ParE is the toxin of a bacterial toxin–antitoxin pair known for stabilizing plasmids. The site in question combined a helical face with the edge of a strand near its N-terminus.

The ParE target: MYRISITAQAQAEADAAYAWMYEHISPIFAEKWYQQLFENIETLTRHPNRCPIASESHKFPVEIRELLYGRSKHSKHRILFTVADDVVQILYVRHTARDEEES

The starting nanobody: EVQLQASGGGLVQPGGSLRLSCAASGITVSDSFVSWYRQAPGKQREVVATISKKGTEIYQDSVEGRFTISRDMAKNTVYLQMNSLKPEDTAVYFCNARRADGGGESYWGQGTQVTVSS

Modelled complex:
């Protein structure tokens, strides 16, 4: 099984998304989204290489993979991570909207 | 009524160890996401470790390998074992529990001071 770490950048992005949803949607929605974020990160303790390589991986000095979660426009996010030895490092948490989807 | 009591802070030399405790009542730690946060003077509060409902441990990269979050379900308590302490770990430490039952509720304990200096 892999150990998980989160960068300060990824944590800041997760907190910003939570704060936005808290203010613009509801506290209940924000709390559920935050819980789901960690549940999805938790799945990376096993078989993280199942996740596809991110399209922007070439822009980084290491291979970057993505895990997409959420089903609604407001909750759909990309968890960007790298795997080194037995550690999955969460690098970014980026919102994705249907009209603004990154390719 | 939900209460979280954080304790175990103190003054320690660099390289030393401390164990923080967060005793919970009114909420079950195994049904919650429980996190330790810290806030240094002039800095934003940051999460340092989280233990999920399933017991998965998630660490900020600056403490990974040095800190260990754990829980004792019989005592309804979450711990943060801090080893190899550095001056930059100096902060007020807070525990936070997020109820996983979909109520959208989170709760904060009072802070406990950790000071790492020679």
């Amino acid at each position: 099984m892999y150990r998980i770490s989160i960068t300060a950048q990824a944590q800041a992005e997760a907190d910003a998304a939570y704060a936005w949803m808290y203010e613009h949607i509801s506290p209940i929605f924000a709390e559920k989204w935050y819980q789901q974020l960690f549940e999805n990160i938790e799945t990376l303790t096993r078989h993280p290489n199942r996740c596809p390589i991110a399209s922007e991986s070439h822009k980084f000095p290491v291979e970057i993979r993505e895990l997409l979660y959420g089903r609604s426009k407001h909750s759909k996010h990309r968890i960007l991570f790298t795997v080194a030895d037995d550690v999955v490092q969460i690098l970014y948490v980026r919102h994705t909207a249907r009209d603004e989807e990154e390719s | 009524e939900v209460q979280l009591q954080a304790s175990g802070g103190g003054l320690v030399q660099p390289g030393g160890s401390l164990r923080l405790s967060c005793a919970a009542s009114g909420i079950t730690v195994s049904d919650s996401f429980v996190s330790w946060y810290r806030q240094a003077p002039g800095k934003q509060r940051e999460v340092v470790a989280t233990i999920s409902k399933k017991g998965t441990e998630i660490y900020q990269d600056s403490v990974e390998g040095r800190f260990t979050i754990s829980r004792d379900m019989a005592k309804n308590t979450v711990y943060l074992q801090m080893n190899s302490l550095k001056p930059e770990d100096t902060a007020v430490y807070f525990c936070n529990a997020r109820r996983a039952d979909g109520g959208g509720e989170s709760y904060w304990g009072q802070g406990t001071q950790v000071t790492v200096s020679s």

Structures and outcomes alike were computed rather than measured, with each shift in binding reflecting how a predicted interface was rated. Numbering runs sequentially along each chain, not by an antibody scheme. Changed residues are always the nanobody's, and the partners they touch are ParE's.

Round 1 made K54H and T56N in CDR2 and G102S in CDR3. Thr56 had hydrogen-bonded to ParE's Glu42, which Lys54 only brushed, while Gly102 grazed Ile28 and Lys32. In predicted binding, this was a large step backward from the starting design. No reliable pose emerged, though disturbing the hydrogen bond was one plausible cause.

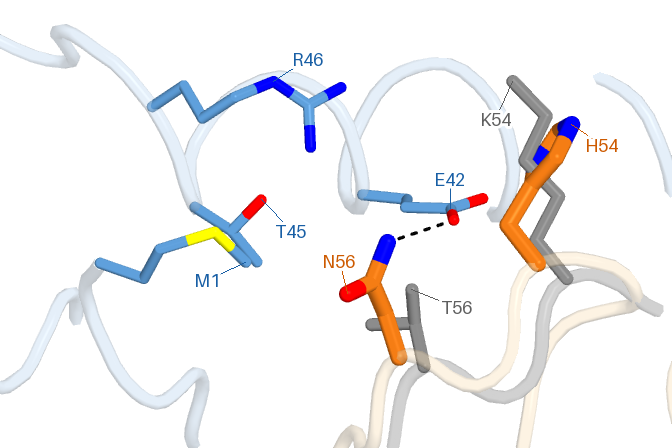
T56N and K54H near ParE's Glu42, Thr45 and Arg46, with old side chains gray, new ones orange and target residues blue. Each close-up shows one of several predicted models, with close polar atoms joined by dashes; the description keeps to bonds found in a majority of the models.

Round 2 combined K54R, I58L and G103L. Ile58, in CDR2, had nestled against the target's Ile4, Ile6 and Phe38; Lys54 skimmed Glu42, and Gly103 had no regular partner. Predicted binding was impaired, and the placement uncertain. Leucine branches differently from isoleucine and may have fitted that hydrophobic patch less well.

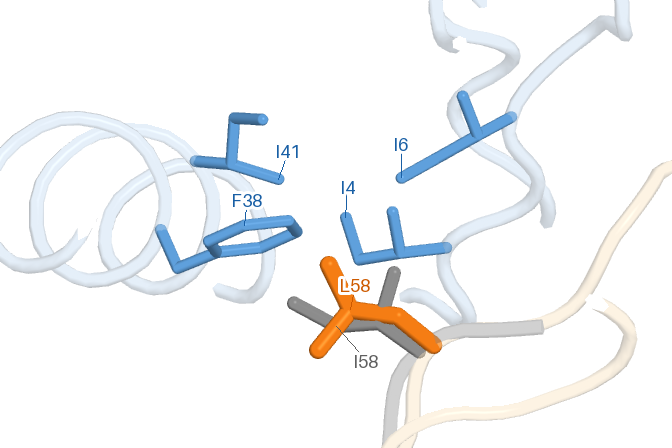
I58L beside ParE's Ile4, Ile6, Phe38 and Ile41.

Round 3 tried Y59F, R98Q and R99Q. Tyr59 had paired its backbone with ParE's Ile4 and Ile6. In CDR3, Arg98 formed a salt bridge with Glu31 and leaned on Tyr34, while Arg99 grazed Gln35. With these changes, the modelled complex was weaker and had no dependable pose. Neutral glutamine cannot form a salt bridge, which may have contributed.

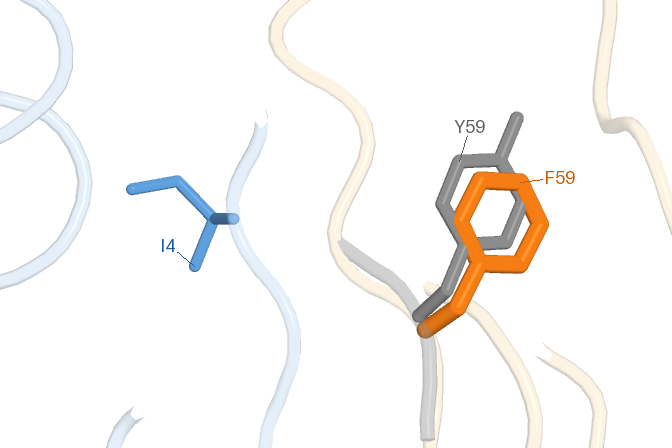
Y59F next to ParE's Ile4.

Round 4 brought S52D, G104R and S106G. Ser52 had hydrogen-bonded to the target's Glu42, Gly104 lay lightly against Pro27, Ile28 and Glu31, and Ser106 just reached Glu31. Introducing the trio sharply lowered predicted binding and left the pose unresolved. Aspartate might have repelled Glu42, or arginine crowded the helix.

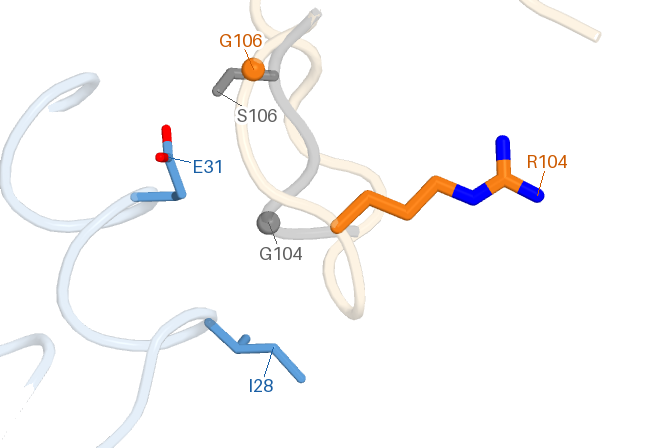
G104R and S106G near ParE's Ile28 and Glu31, with the variant laid onto the earlier pose.

Round 5 paired K54P with G104L, replacing residues that only skirted ParE, at Glu42 and around Ile28 respectively. In terms of computed binding, the pair fell far behind the current lead, still the starting design. No trustworthy pose was found. Proline restricts a backbone and leucine needs far more room than glycine, so either could have distorted a loop.

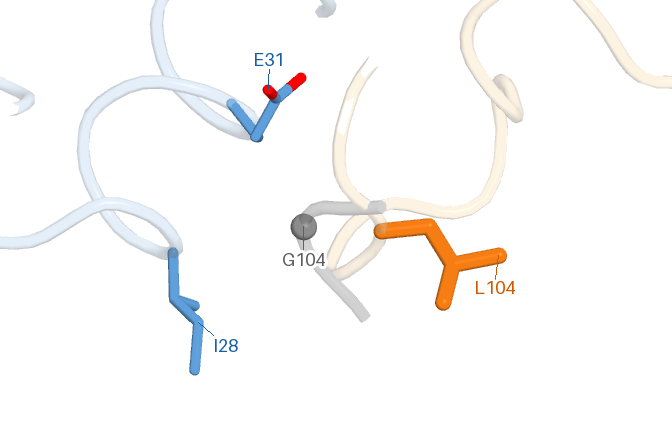
G104L beside ParE's Ile28 and Glu31.

Round 6 made K53T, K54Y and I58L. Lys53 had no lasting contact, Lys54 brushed the target's Glu42, and Ile58 filled the hydrophobic patch. Predicted binding was badly impaired, with no convincing placement. I58L had now appeared in two setbacks, though never alone.

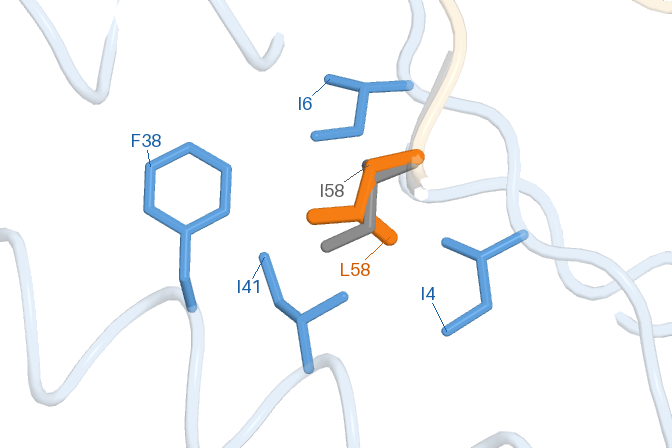
I58L among ParE's Ile4, Ile6, Phe38 and Ile41, with the variant overlaid on the earlier pose.

Round 7 tested F33V and R98H. Phe33, in CDR1, had rested on ParE's Gln35 and Phe38, and Arg98 held Glu31 and Tyr34. With both introduced, the modelled complex was essentially no different in strength, so the current lead stayed. Val33 met Tyr34 and Phe38. His98 hydrogen-bonded to Glu31, lay against Tyr18 and Tyr34, and made a backbone hydrogen bond to Gln35 as the nanobody's Ala100 lost its own. These contacts perhaps offset the missing salt bridge.

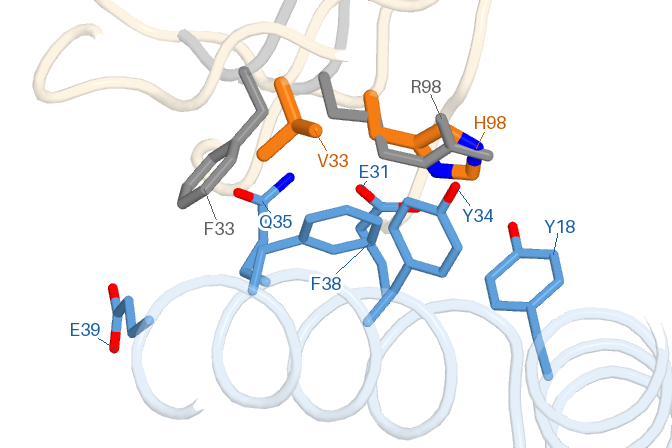
R98H and F33V with ParE's Tyr18, Glu31, Tyr34, Gln35 and Phe38.

Round 8 joined F33V to K54Y, altering the residue on the target's Gln35 and Phe38 and the one skimming Glu42. Introducing them cut predicted binding steeply, and the pose became unreliable. Since Val33 had been tolerated alongside His98, suspicion leaned toward Tyr54, also present in round 6.

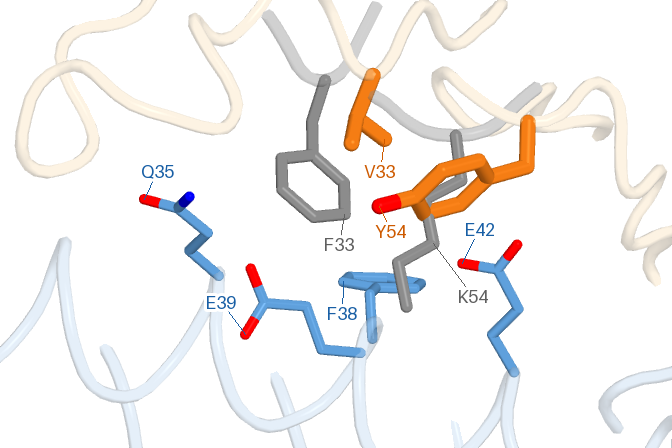
F33V and K54Y near ParE's Gln35, Phe38, Glu39 and Glu42.

Round 9 made I58A and G104D, at ParE's hydrophobic patch and at the light contact with Pro27, Ile28 and Glu31. For predicted binding, this was a major step back, without a credible pose. Alanine could have left a cavity, while aspartate could have repelled Glu31.

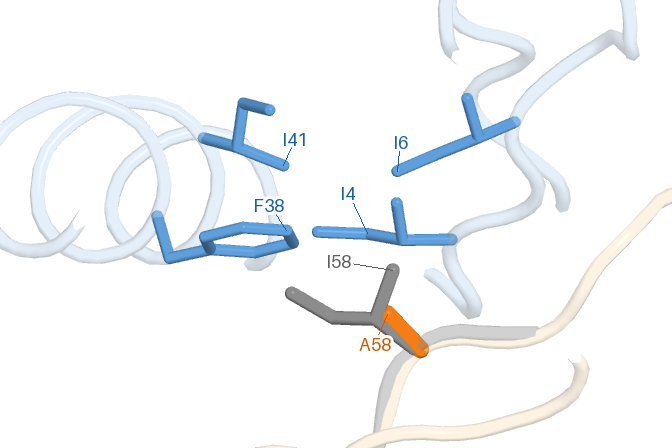
I58A facing ParE's Ile4, Ile6, Phe38 and Ile41, with the variant superimposed on the earlier pose.

Round 10 tried F33A and I58M, replacing two residues that both pressed on the target's Phe38. Computed binding was roughly preserved, and the current lead was kept. Ala33 made no consistent contact, and Met58 retained Ile4 and Phe38 but not Ile6. Hydrogen bonds from the nanobody's Asp61 to Gln89 and Ala100 to Gln35 also disappeared. Flexible methionine may have adapted to the patch, but the contacts did not explain why the losses cost so little.

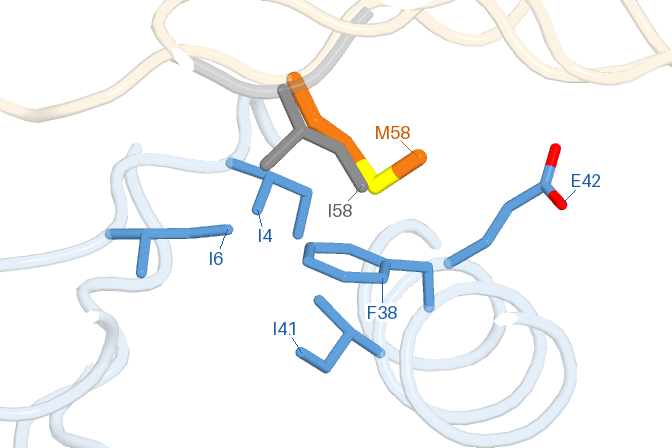
I58M with ParE's Ile4, Ile6, Phe38, Ile41 and Glu42.

Round 11 combined K54R with A100D. Lys54 had hardly reached ParE's Glu42, and Ala100 had a backbone hydrogen bond to Gln35. With this pair, the predicted complex was tighter, and it became the current lead. Arg54 settled against Glu42 and the nanobody's Asp61 against Ile6, though Phe33 left Gln35. Asp100 sat close to the like-charged Glu39, making arginine's longer reach the easier explanation. K54R had also been in round 2's setback, however, so its effect remained uncertain.

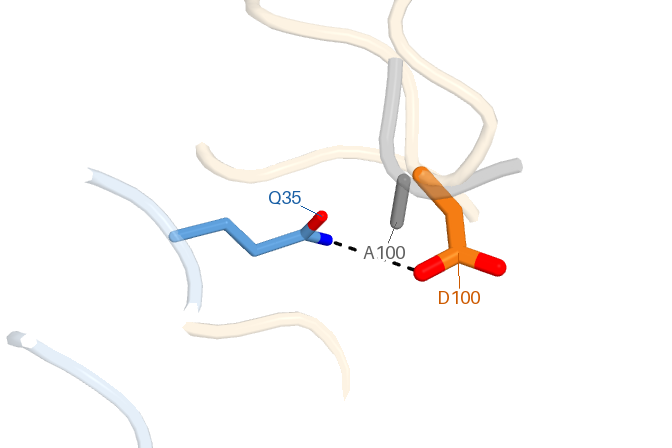
A100D beside ParE's Gln35.

Round 12 added E57Q, I58W and D100S. Glu57 had grazed the target's Ile4, Ile58 sat on Ile4 and Phe38, and Asp100 lay near Glu39. Introducing them greatly reduced predicted binding and gave no settled pose. Tryptophan may have been too bulky for the patch, outweighing any relief of charge repulsion.

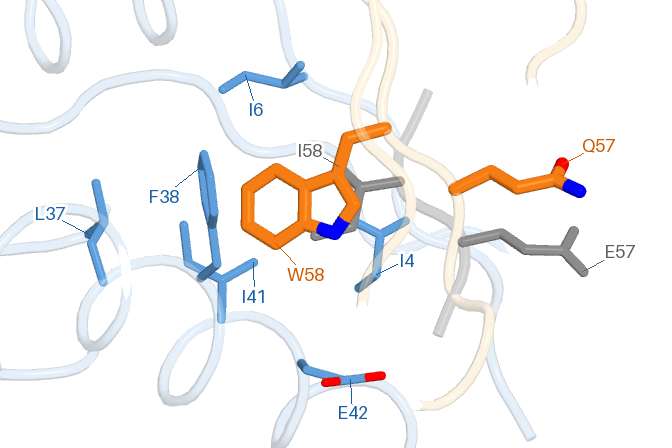
I58W and E57Q near ParE's Ile4, Ile6, Leu37, Phe38 and Ile41.

Round 13 made F33L and G104A. Phe33 by then rested only on ParE's Phe38, and Gly104 still skimmed Pro27, Ile28 and Glu31. In predicted binding, this was a large improvement, and both changes were carried forward. Leu33 spanned Tyr34, Gln35 and Phe38, while Ala104 tucked against Pro27 and Ile28. The nanobody's Arg98 gained a backbone hydrogen bond to Gln35, although Arg54 eased off Glu42. Leucine probably followed the helix better than a rigid ring, and a methyl group may have filled a gap too small for the larger residues tried at 104.

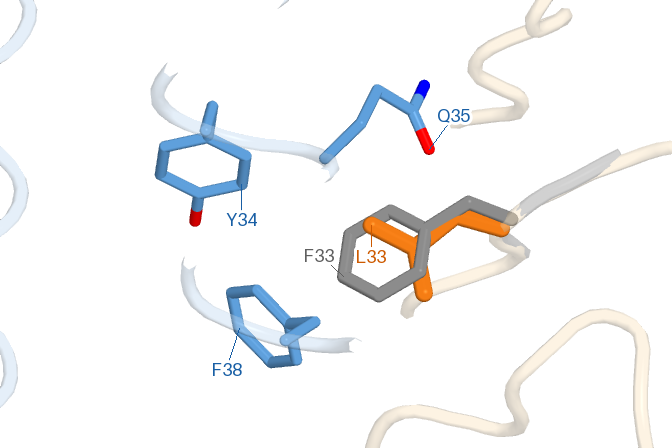
F33L against ParE's Tyr34, Gln35 and Phe38.

Round 14 brought S52T, E57P and S106T. Ser52 had its hydrogen bond to the target's Glu42, Glu57 brushed Ile4, and Ser106 had no regular partner. Modelled binding was improved, making this the current lead. Thr52 kept the bond and also nestled against Glu42, while the nanobody's Asp100 no longer sat close to Glu39. Pro57 and Thr106 added no real contact. Threonine's extra methyl could have helped, as could proline's stiffening of CDR2.

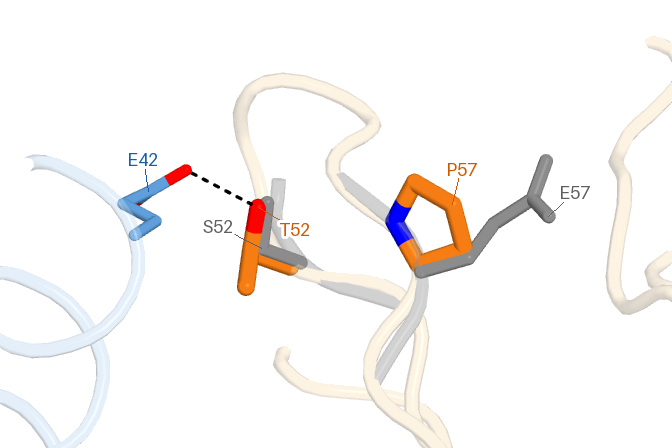
S52T and E57P with ParE's Glu42.

Round 15 tested T52Y and D100S. Thr52 had held ParE's Glu42, and Asp100 now rested on Gln35. With these changes, the predicted complex was weaker. Tyr52 reached instead to Gln35 and Glu39, hydrogen-bonding to the former, and Ser100 only grazed Gln35. The nanobody's Thr56 lost its bond to Glu42 as well, so the large ring had probably disrupted the hold on that glutamate.

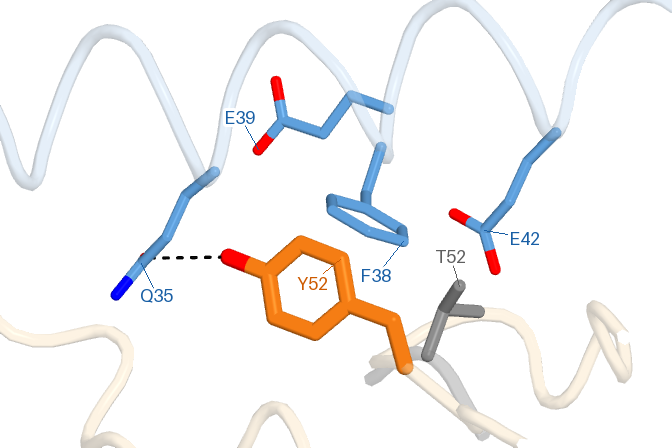
T52Y among ParE's Gln35, Phe38, Glu39 and Glu42.

Round 16 paired T52S with R99H, replacing a partner of the target's Glu42 and a residue skimming Glu31 and Gln35. Introducing them lowered computed binding. Ser52 kept the hydrogen bond without the snug fit, and His99 just reached Gln35. That again suggested a useful methyl at 52, although the lost charge at 99 could also have mattered.

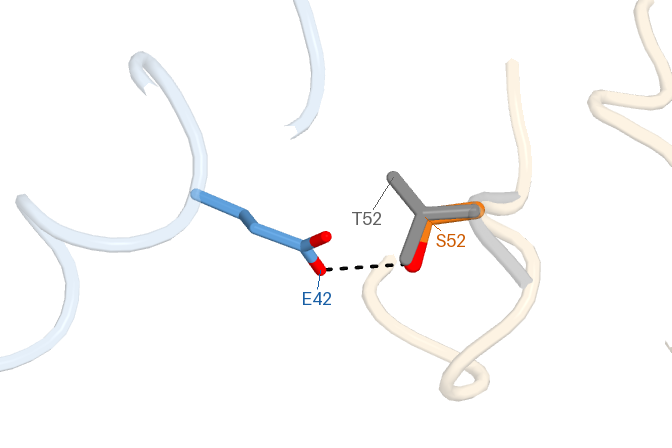
T52S beside ParE's Glu42.

Round 17 made Y59F and R98K. Tyr59 had paired with ParE's strand, and Arg98 engaged Glu31, Tyr34 and Gln35. In terms of predicted binding, this was a step backward. Phe59 kept the backbone pairing. Lys98 stayed against the helix but formed no salt bridge, and the nanobody's Leu33 slipped off Gln35. Unlike arginine or histidine, lysine made no polar bond to Glu31, a likely cost, though Y59F could have shared the blame.

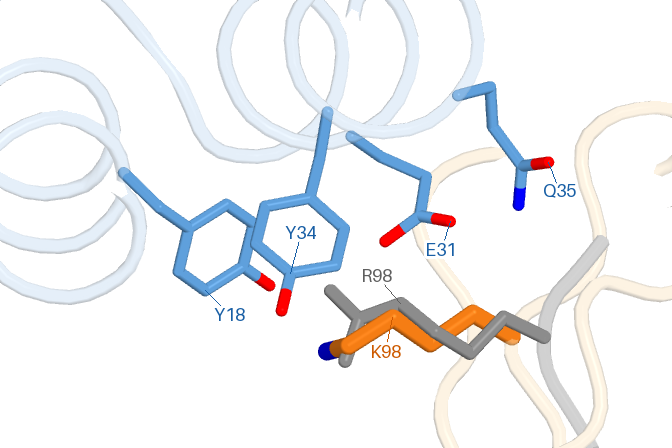
R98K with ParE's Tyr18, Glu31, Tyr34 and Gln35.

Round 18 combined T56G and R98Y, at the residues bonded to the target's Glu42 and Glu31. Predicted binding was severely impaired. The nanobody took a different pose, with Gly56 out of steady contact and Tyr98 on Glu13 and Ala16. Removing polar anchors at both ends of the helical face probably undid the original arrangement.

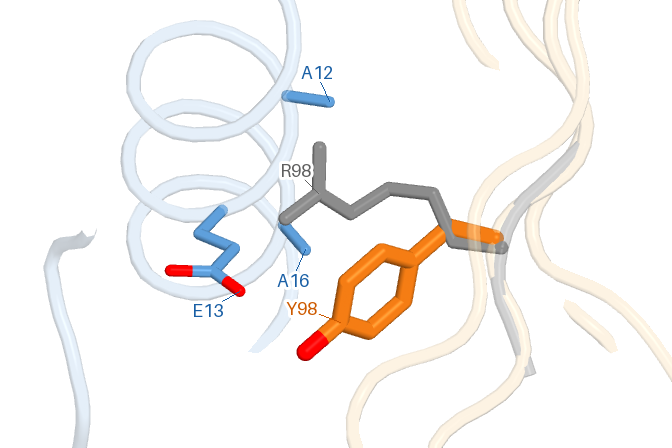
R98Y near ParE's Ala12, Glu13 and Ala16, with the old binder laid onto the new pose.

Round 19 tried P57R and I58F. Pro57 had brushed ParE's Ile4, and Ile58 covered Ile4, Ile6 and Phe38. With both introduced, the modelled complex was weaker. Arg57 still only grazed Ile4, while Phe58 extended its contacts to Ile41 and Glu42. However, the nanobody's Leu33 left Gln35 and Asp100 again neared Glu39. The ring may have nudged the interface out of place, or losing proline may have loosened the loop.

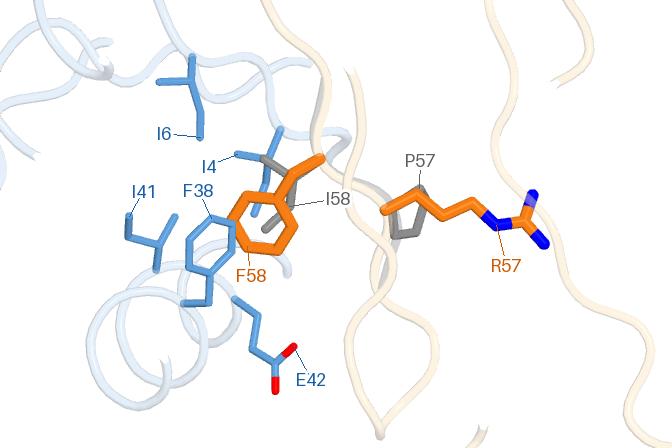
I58F and P57R near ParE's Ile4, Ile6, Phe38, Ile41 and Glu42.

The best design overall came from round 14 and carried F33L, S52T, K54R, E57P, A100D, G104A and S106T. Its interface was confidently modelled, and its predicted binding was far better than at the start.

The final nanobody: EVQLQASGGGLVQPGGSLRLSCAASGITVSDSLVSWYRQAPGKQREVVATITKRGTPIYQDSVEGRFTISRDMAKNTVYLQMNSLKPEDTAVYFCNARRDDGGAETYWGQGTQVTVSS

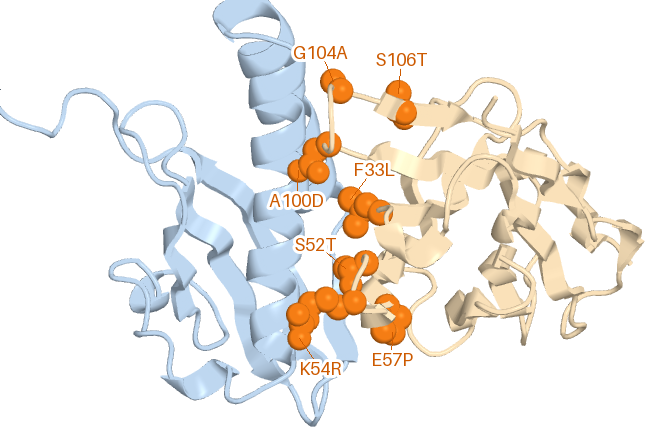
The whole final complex, with ParE pale blue, the nanobody pale orange and side chains that differ from the start as orange spheres.

Because changes always came in groups, the lessons are inferences. Along ParE's strand, the predictions favor keeping the backbone pairing from the nanobody's Tyr59 and Asp61 to Ile4 and Ile6, with Glu64 forming a salt bridge to Arg3. The target's Ile4, Ile6 and Phe38 appear to want a medium hydrophobic side chain at 58, preferably isoleucine, with methionine tolerated.

On the helical face, they favor leucine at 33 across ParE's Tyr34, Gln35 and Phe38, and a small alanine at 104 near Pro27. The target's Glu42 suits compact hydroxyl groups, namely threonines at 52 and 56, with Arg54 alongside. Its Glu31 wants a bonding partner at 98, where arginine served and histidine was tolerated.

The predictions argue against aromatic rings at 52, 54 and 58, alanine or leucine at 58, large or charged residues at 104, aspartate at 52, and giving up the bonds to ParE's Glu31 and Glu42.